# Side-chain changes in a minibinder against a Photobacterium plasmid stabilization system protein

The target was a plasmid stabilization system protein from Photobacterium.

Target sequence: MKETKLISLSTFENTTFDLIDYFSQWNDANKVIERVEKLIEQFESTVLDNPEMYPICQDIRELFGVANYRIFKSNGLKIVYRYDVSRRVVYAMLMLSDKQDMQKTLIDYCIVHK

Starting binder sequence: MSKEEKNESIKKQVEQLMKDFKQVAQRQYNKMVDKIMKFFKENGGDIEKTMEFGAKEINKFALQYKLFTRFTLTSLKDILEK

Predicted starting complex, target first:
Amino acid sequence: MKETKLISLSTFENTTFDLIDYFSQWNDANKVIERVEKLIEQFESTVLDNPEMYPICQDIRELFGVANYRIFKSNGLKIVYRYDVSRRVVYAMLMLSDKQDMQKTLIDYCIVHK
Amino acid sequence: MSKEEKNESIKKQVEQLMKDFKQVAQRQYNKMVDKIMKFFKENGGDIEKTMEFGAKEINKFALQYKLFTRFTLTSLKDILEK
Repeated sequence: MKETKLISLSTFENTTFDLIDYFSQWNDANKVIERVEKLIEQFESTVLDNPEMYPICQDIRELFGVANYRIFKSNGLKIVYRYDVSRRVVYAMLMLSDKQDMQKTLIDYCIVHK
Repeated sequence: MSKEEKNESIKKQVEQLMKDFKQVAQRQYNKMVDKIMKFFKENGGDIEKTMEFGAKEINKFALQYKLFTRFTLTSLKDILEK
């Protein structure tokens, strides 16, 4: 079986921390972190087996003209990732909730200023 | 590639991995400090309440950080096995 590797980008880690901080305002932090941990485990166990199975991120395709970013969704949360076929590497790029604006998140964490 | 060149390439990759991980941790640490100080000021400098709030914030930071240590270790293993 081909071994696919997962690399966690700083943008993924920062968006995850900010999402936990945001939801912890109204929810028990331990429960929020448990929910996020389960999503990451599902992502790791399912996406690495078949990285091209999940839908292309249309927002990135429309904004930047690239089709190699995809979205994994579970339980109102989603992970934007990129699959590099030649290296067989999944790059986890962003963590978002369904309430977050994809374009704003891309700008704030990936393009901008510091 | 010579053994010396391979080891230097590995060293550079390990340094970059740890620098990236440090940058993420530093960003979150700075936010935690700011939140605790904001709480302290907004609550009239109440030490007991601030200690209770800070304990929750520090525990949350530790759990957030733990989420990603396994990925960093996986990346380290991949670099070292090259």

Nothing was measured at the bench: every structure and every effect on binding is a computed prediction.

## Design 1: F71I

Phe71, on the binder's second helix, rested against the target's Leu6, Ser8 and Ile40. Changing it to isoleucine worsened predicted binding relative to the starting design, which remained the reference, meaning the best design so far. Ile71 reached only Ile40, and a new hydrogen bond from binder Asp78 to the backbone of target Leu6 did not make up the difference. The ring probably spanned a gap between the target's strand and helix that isoleucine was too short to bridge.

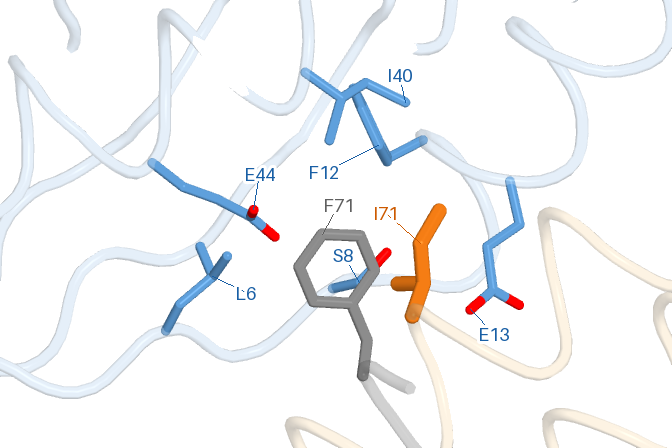
F71I near target Leu6, Ser8 and Ile40, with the old side chain in gray, the new one in orange and target residues in blue. Each close-up shows one of several predicted models, with close polar atoms joined by dashes; the discussion ignores those that don't recur across predictions.

## Design 2: L63F

Leu63, earlier on the second helix, touched the target's Ile33. Through L63F the binder acquired an aromatic ring there, and its predicted affinity fell. Phe63 could not be placed reliably, so no contacts explain the loss, although the larger, stiffer side chain may have fitted poorly against the target helix.

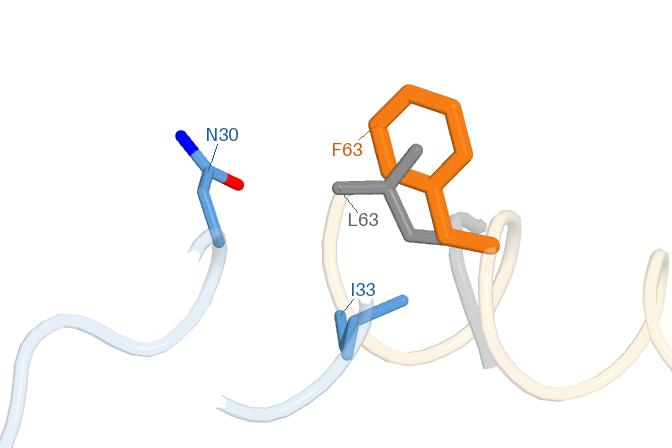
L63F beside target Asn30 and Ile33.

## Design 3: F68N

Phe68 of the second helix lay among the target's Phe12, Glu13, Thr16, Phe17 and Ile40. The F68N variant was predicted to bind far worse than the reference. Its modelled pose was too uncertain to interpret. A small polar amide is plausibly a poor partner for this largely nonpolar patch, since burying it costs hydrogen bonds to water.

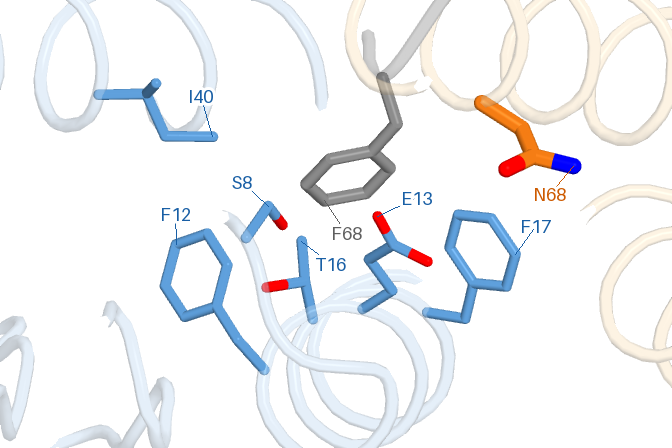
F68N laid onto the earlier design's pose, among target Phe12, Glu13, Thr16, Phe17 and Ile40.

## Design 4: R27L

On the first helix, Arg27 leaned on the target's Asn14 and formed a salt bridge with Asp18. With R27L, the binder was expected to hold the target much as before, and the change was not kept. Leu27 touched target Asn14 and His113, binder Phe61 and Tyr65 met target Phe17, and binder Gln28 moved its hydrogen bond from Asp21 to Asn14. The added packing may have offset the lost salt bridge.

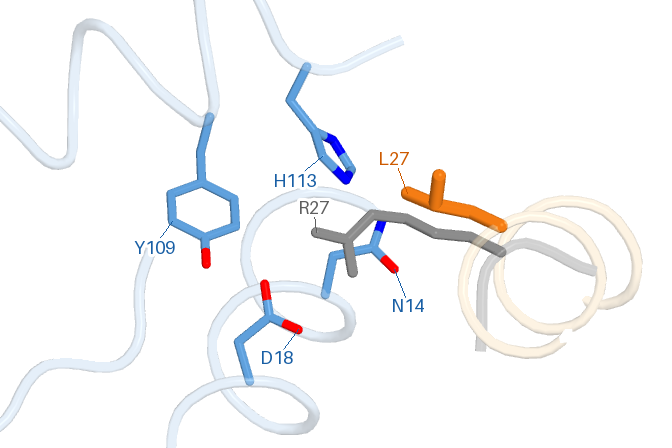
R27L with target Asn14, Asp18, Tyr109 and His113.

## Design 5: F68R

Arginine replaced binder Phe68, the ring contacting target Phe12, Glu13, Thr16, Phe17 and Ile40. This left the reference as the better predicted binder. Arg68 kept only Phe17, and binder Gln28 lost its hydrogen bond to target Asp21, though binder Lys60, Leu67 and Phe71 picked up contacts. Like asparagine, arginine probably brought too much polarity, while its long carbon stem may explain the milder penalty.

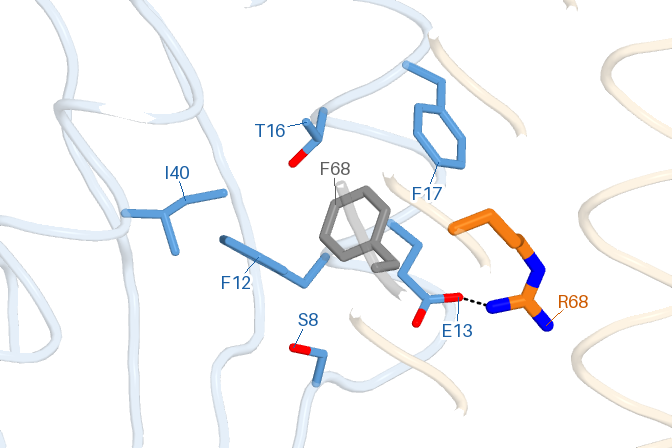
F68R among target Phe12, Glu13, Thr16, Phe17 and Ile40.

## Design 6: L67A

Leu67, on the second helix, lay against the target's Glu37. The computed consequence of trimming it to alanine was much weaker binding, and no dependable pose emerged. The Glu37 contact alone hardly explains so large a loss. Leucine may have filled space against the target helix that a methyl group left open.

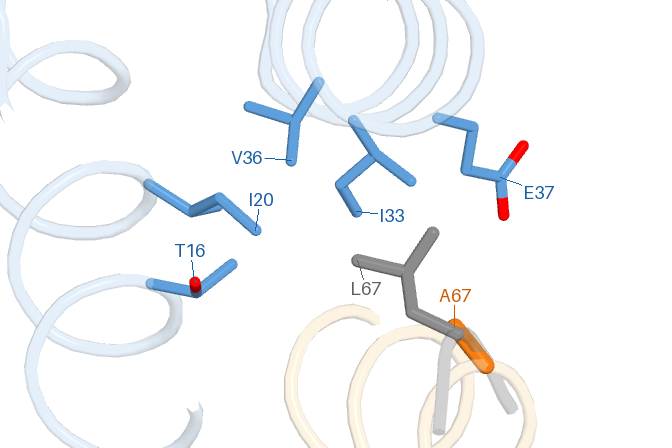
L67A facing target Thr16, Ile20, Ile33, Val36 and Glu37.

## Design 7: D78T

Near the end of the second helix, Asp78 packed against the target's Lys5 and paired with its charge. D78T made this position neutral, and predicted affinity rose sharply, so the variant became the reference.

Thr78 touched target Lys5, Leu6, Ile7 and Val89 and hydrogen-bonded to the Leu6 backbone. Binder Thr74 also reached Leu6, and binder Phe71 gained target Glu13 and Thr16. Threonine probably suited this strand because it offers a hydroxyl to the exposed backbone and a methyl group to the nonpolar side chains nearby, a combination apparently worth more than the salt bridge.

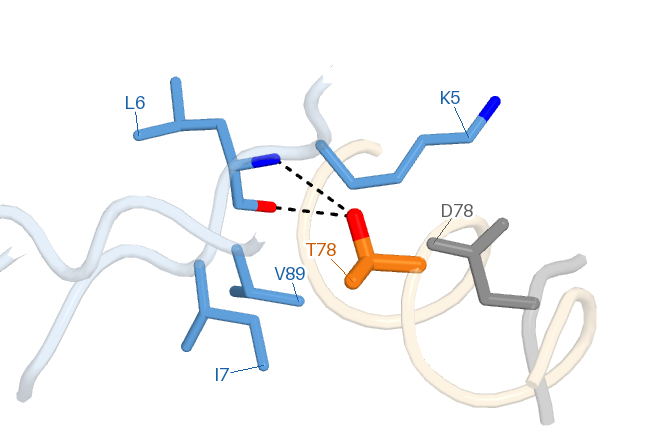
D78T beside target Lys5, Leu6, Ile7 and Val89.

## Design 8: L67D

In the new reference, binder Leu67 only grazed the target's Thr16, Ile20, Val36, Glu37 and Ile40. The L67D variant bound far worse in the prediction and had no trustworthy pose. Aspartate would put a negative charge in mostly hydrophobic surroundings, close to the like charge of Glu37. Together with the alanine result, this suggested that nonpolar bulk mattered here even though the contacts looked light.

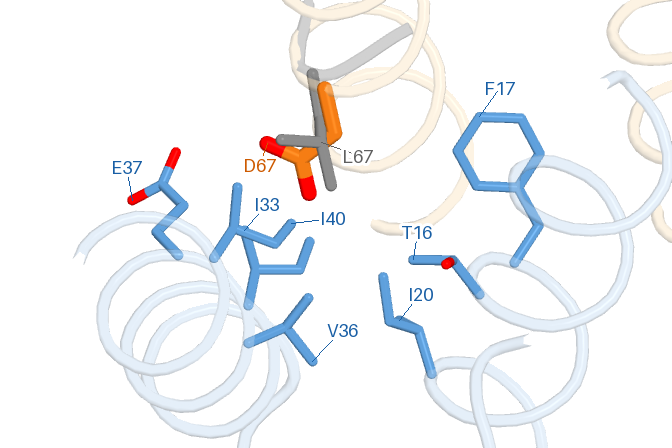
L67D superimposed on the earlier design's pose, near target Thr16, Ile20, Val36, Glu37 and Ile40.

## Design 9: F68L

Binder Phe68 now rested on the target's Glu13 and Phe17. With F68L, the binder was predicted to grip the target more tightly, and the change joined D78T in the reference.

Leu68 kept the same partners. Around it, binder Leu67 and Phe71 gained contact with target Phe17, and binder Arg70 added a salt bridge to target Glu41. Given the asparagine and arginine results, the position seemed to need hydrophobic character but no ring, and the smaller leucine may have let its neighbors settle closer.

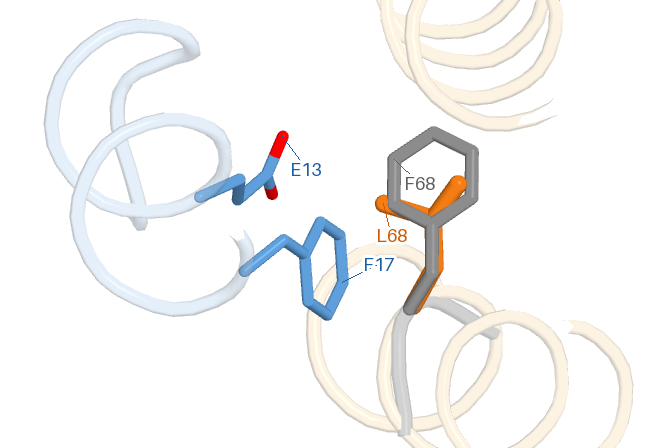
F68L against target Glu13 and Phe17.

## Design 10: E81L

Glu81, at the binder's C-terminal end, lay along the target's Lys5 and formed a salt bridge with it. Exchanging it for leucine had little consequence for predicted binding, and the reference stood. Leu81 still touched Lys5 without the charge pairing. A salt bridge at the rim of an interface often contributes little because water competes for both partners, which may have been the case here.

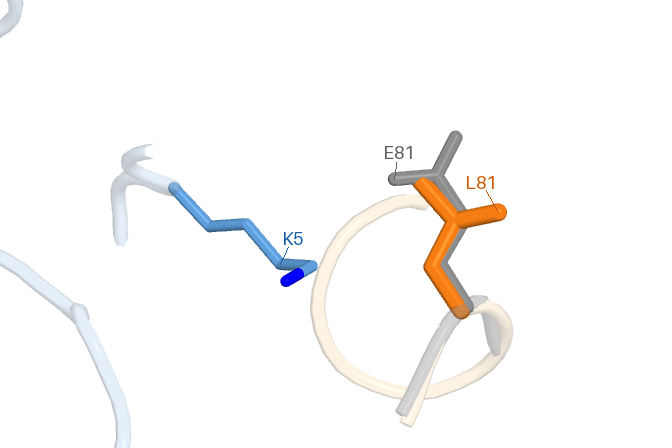
E81L next to target Lys5.

## Design 11: L63S

Binder Leu63 sat against the target's Asn30 and Ile33. Through L63S it became small and polar, and modelled affinity held steady, so leucine stayed. Ser63 merely brushed those residues. Binder Gln64 lost its contact with target Ile20 and its hydrogen bond to the Phe17 backbone, and binder Phe71 also let go of Phe17. Position 63 apparently tolerated losing bulk better than gaining it, although phenylalanine had been tried on an earlier reference.

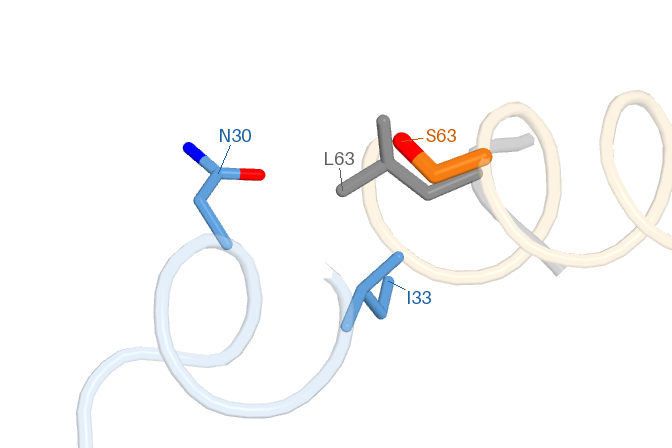
L63S beside target Asn30 and Ile33.

## Design 12: Q28M

Gln28, on the first helix, contacted the target's Phe17 and hydrogen-bonded to Asp21. The Q28M variant was computed to bind about as well as the reference and was not carried forward. Met28 stayed on Phe17 without the hydrogen bond, and binder Lys31 lost its salt bridge to Asp21. Because Asp21 had other partners on the binder, these links were probably dispensable.

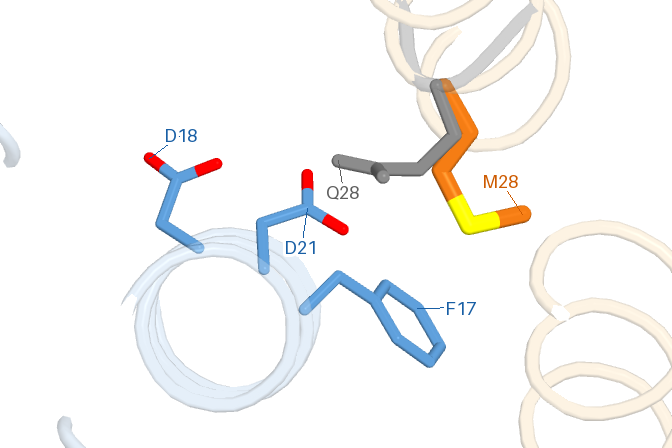
Q28M with target Phe17, Asp18 and Asp21.

## Design 13: K35R

Lys35, further along the first helix, formed a salt bridge with the target's Asp21. With arginine in its place, the design matched the reference in predicted binding without displacing it. Arg35 made the same bridge, and binder Val24 gained a contact with target Asn14. Either positive side chain seemed able to do the job.

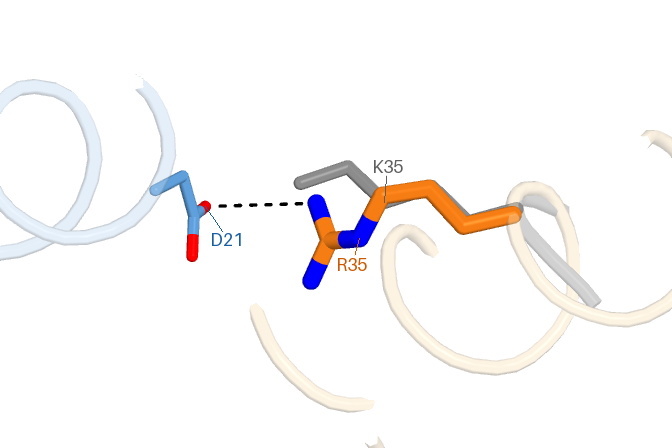
K35R near target Asp21.

## Design 14: S75L

Ser75, on the second helix, touched the target's Ile7 and hydrogen-bonded to the backbone of Ser8. Changing it to leucine brought a large drop in predicted binding, and serine was retained.

Leu75 still met Ile7 but had no hydroxyl for the backbone. Nearby packing also came apart: binder Leu68 lost target Glu13, Phe71 lost target Ser8, and Thr74 lost target Leu6. Besides removing the hydrogen bond, the bulkier side chain probably wedged the helix away from the strand.

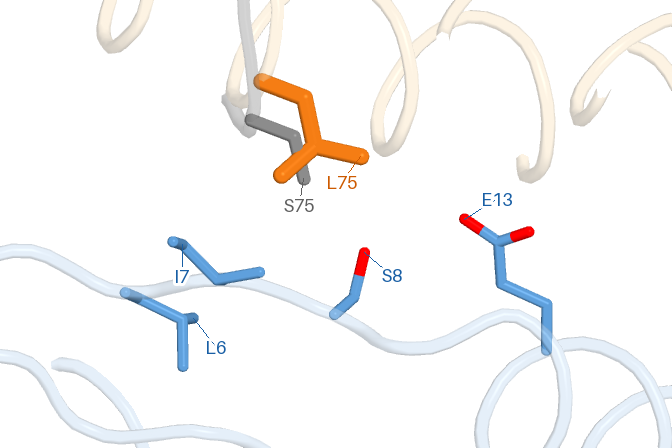
S75L alongside target Leu6, Ile7, Ser8 and Glu13.

## Design 15: T78I

Binder Thr78 contacted the target's Lys5, Ile7 and Val89 and hydrogen-bonded to the Leu6 backbone. T78I kept the branched shape while removing the hydroxyl, and computed affinity fell, leaving the reference unchanged.

Ile78 retained Lys5 and Ile7 but lost Val89 and the hydrogen bond. Binder Arg70 traded target Glu41 and Glu44 for Glu37, and binder Phe71 lost target Phe17. Since threonine outperformed both aspartate and isoleucine, the site likely favored a compact, neutral residue able to pack and hydrogen-bond at once.

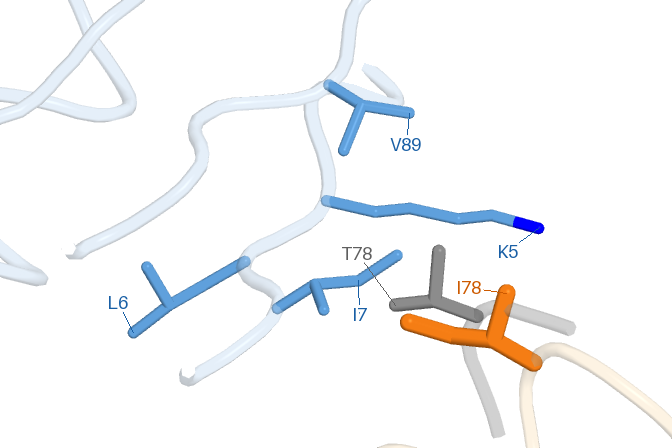
T78I beside target Lys5, Leu6, Ile7 and Val89.

## Design 16: E81D

Binder Glu81 met the target's Lys5 through both packing and a salt bridge. With the shorter aspartate, the binder was expected to bind about as before, and glutamate stayed. Asp81 preserved the bridge but gave up the packing, the reverse of the leucine variant. Neither interaction seemed decisive by itself.

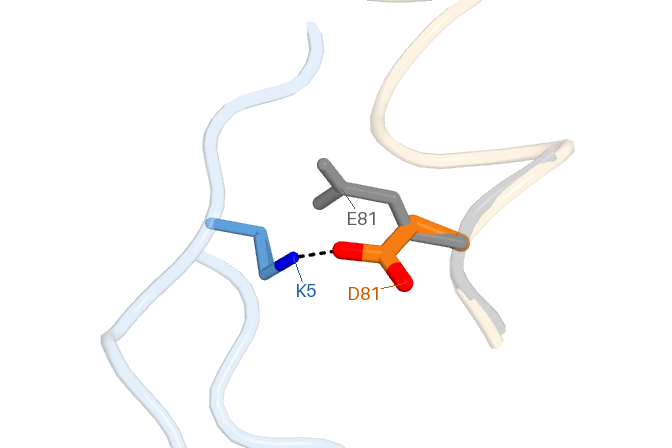
E81D next to target Lys5.

## Design 17: K35H

Histidine replaced binder Lys35, a salt-bridge partner of the target's Asp21. The K35H variant was predicted to bind about equally well and was not adopted. His35, shorter and usually uncharged, scarcely reached Asp21. The binder's Lys31 and Lys60 still paired with that aspartate, which probably cushioned the loss.

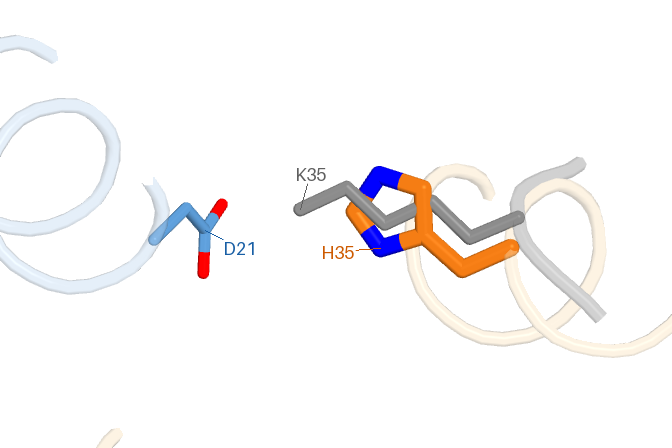
K35H near target Asp21.

## Design 18: R70H

Arg70, on the second helix, formed salt bridges with the target's Glu41 and Glu44. Putting histidine there left modelled binding level with the reference, which kept its arginine. His70 hydrogen-bonded to Glu44. Binder Val24 gained target Asn14 and Leu67 gained target Ile40, while target Phe17 lost its backbone hydrogen bond with Gln64 and its contact with Phe71. These shifts may have balanced out, or the salt bridges may simply have contributed little.

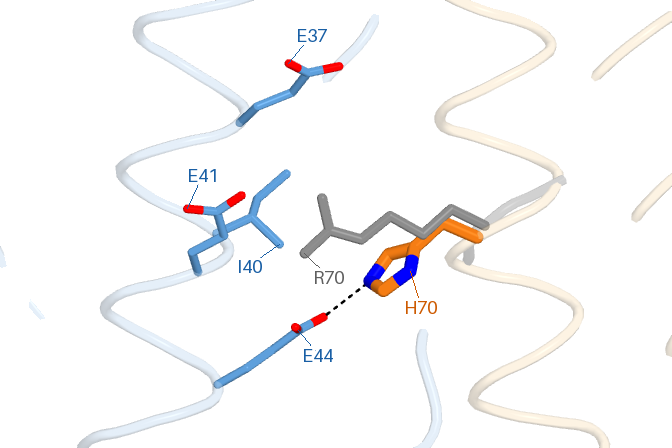
R70H facing target Glu37, Ile40, Glu41 and Glu44.

## Design 19: Q28N

Binder Gln28, which lay on the target's Phe17 and hydrogen-bonded to Asp21, was shortened to asparagine. Predicted binding held, and the reference stayed as it was. Asn28 kept the Phe17 contact but no longer bonded to Asp21. As with methionine, that hydrogen bond appeared to be optional.

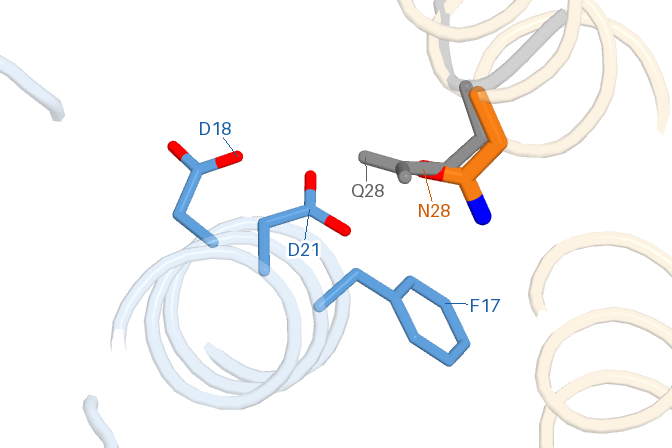
Q28N with target Phe17, Asp18 and Asp21.

## The best design: F68L/D78T

The highest-ranked design carried F68L/D78T. It was predicted to bind far better than the starting design, and its interface was modelled with confidence.

Final binder sequence: MSKEEKNESIKKQVEQLMKDFKQVAQRQYNKMVDKIMKFFKENGGDIEKTMEFGAKEINKFALQYKLLTRFTLTSLKTILEK

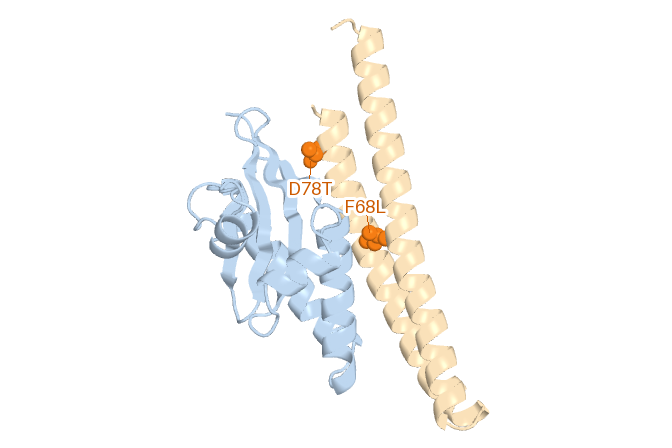
The whole final complex, with the target in pale blue, the binder in pale orange and the side chains changed by F68L/D78T as orange spheres.

## What this target wants from a binder

Along the target strand from Lys5 to Ser8, the predictions favored small hydroxyl-bearing side chains. Binder Ser75 and Thr78 hydrogen-bonded to the backbone while packing against Ile7. Larger nonpolar replacements did worse at both positions, and aspartate at 78 was much poorer than threonine despite its salt bridge.

Against the target's helical surface around Phe17, Ile20 and Ile40, they favored hydrophobic residues of suitable size: leucine at binder positions 67 and 68, and phenylalanine at 71, where the ring also reached the strand. The choices to avoid were alanine or aspartate at 67, asparagine or arginine at 68, the shorter isoleucine at 71 and the bulky phenylalanine at 63.

Binder positions 27, 28, 35, 70 and 81, which met charged target residues, were more forgiving. Each could give up a salt bridge or hydrogen bond with little predicted effect, although they were changed only one at a time. Overall, the predictions favored securing the backbone hydrogen bonds to the strand and the hydrophobic fit of the second helix ahead of any single charge pair.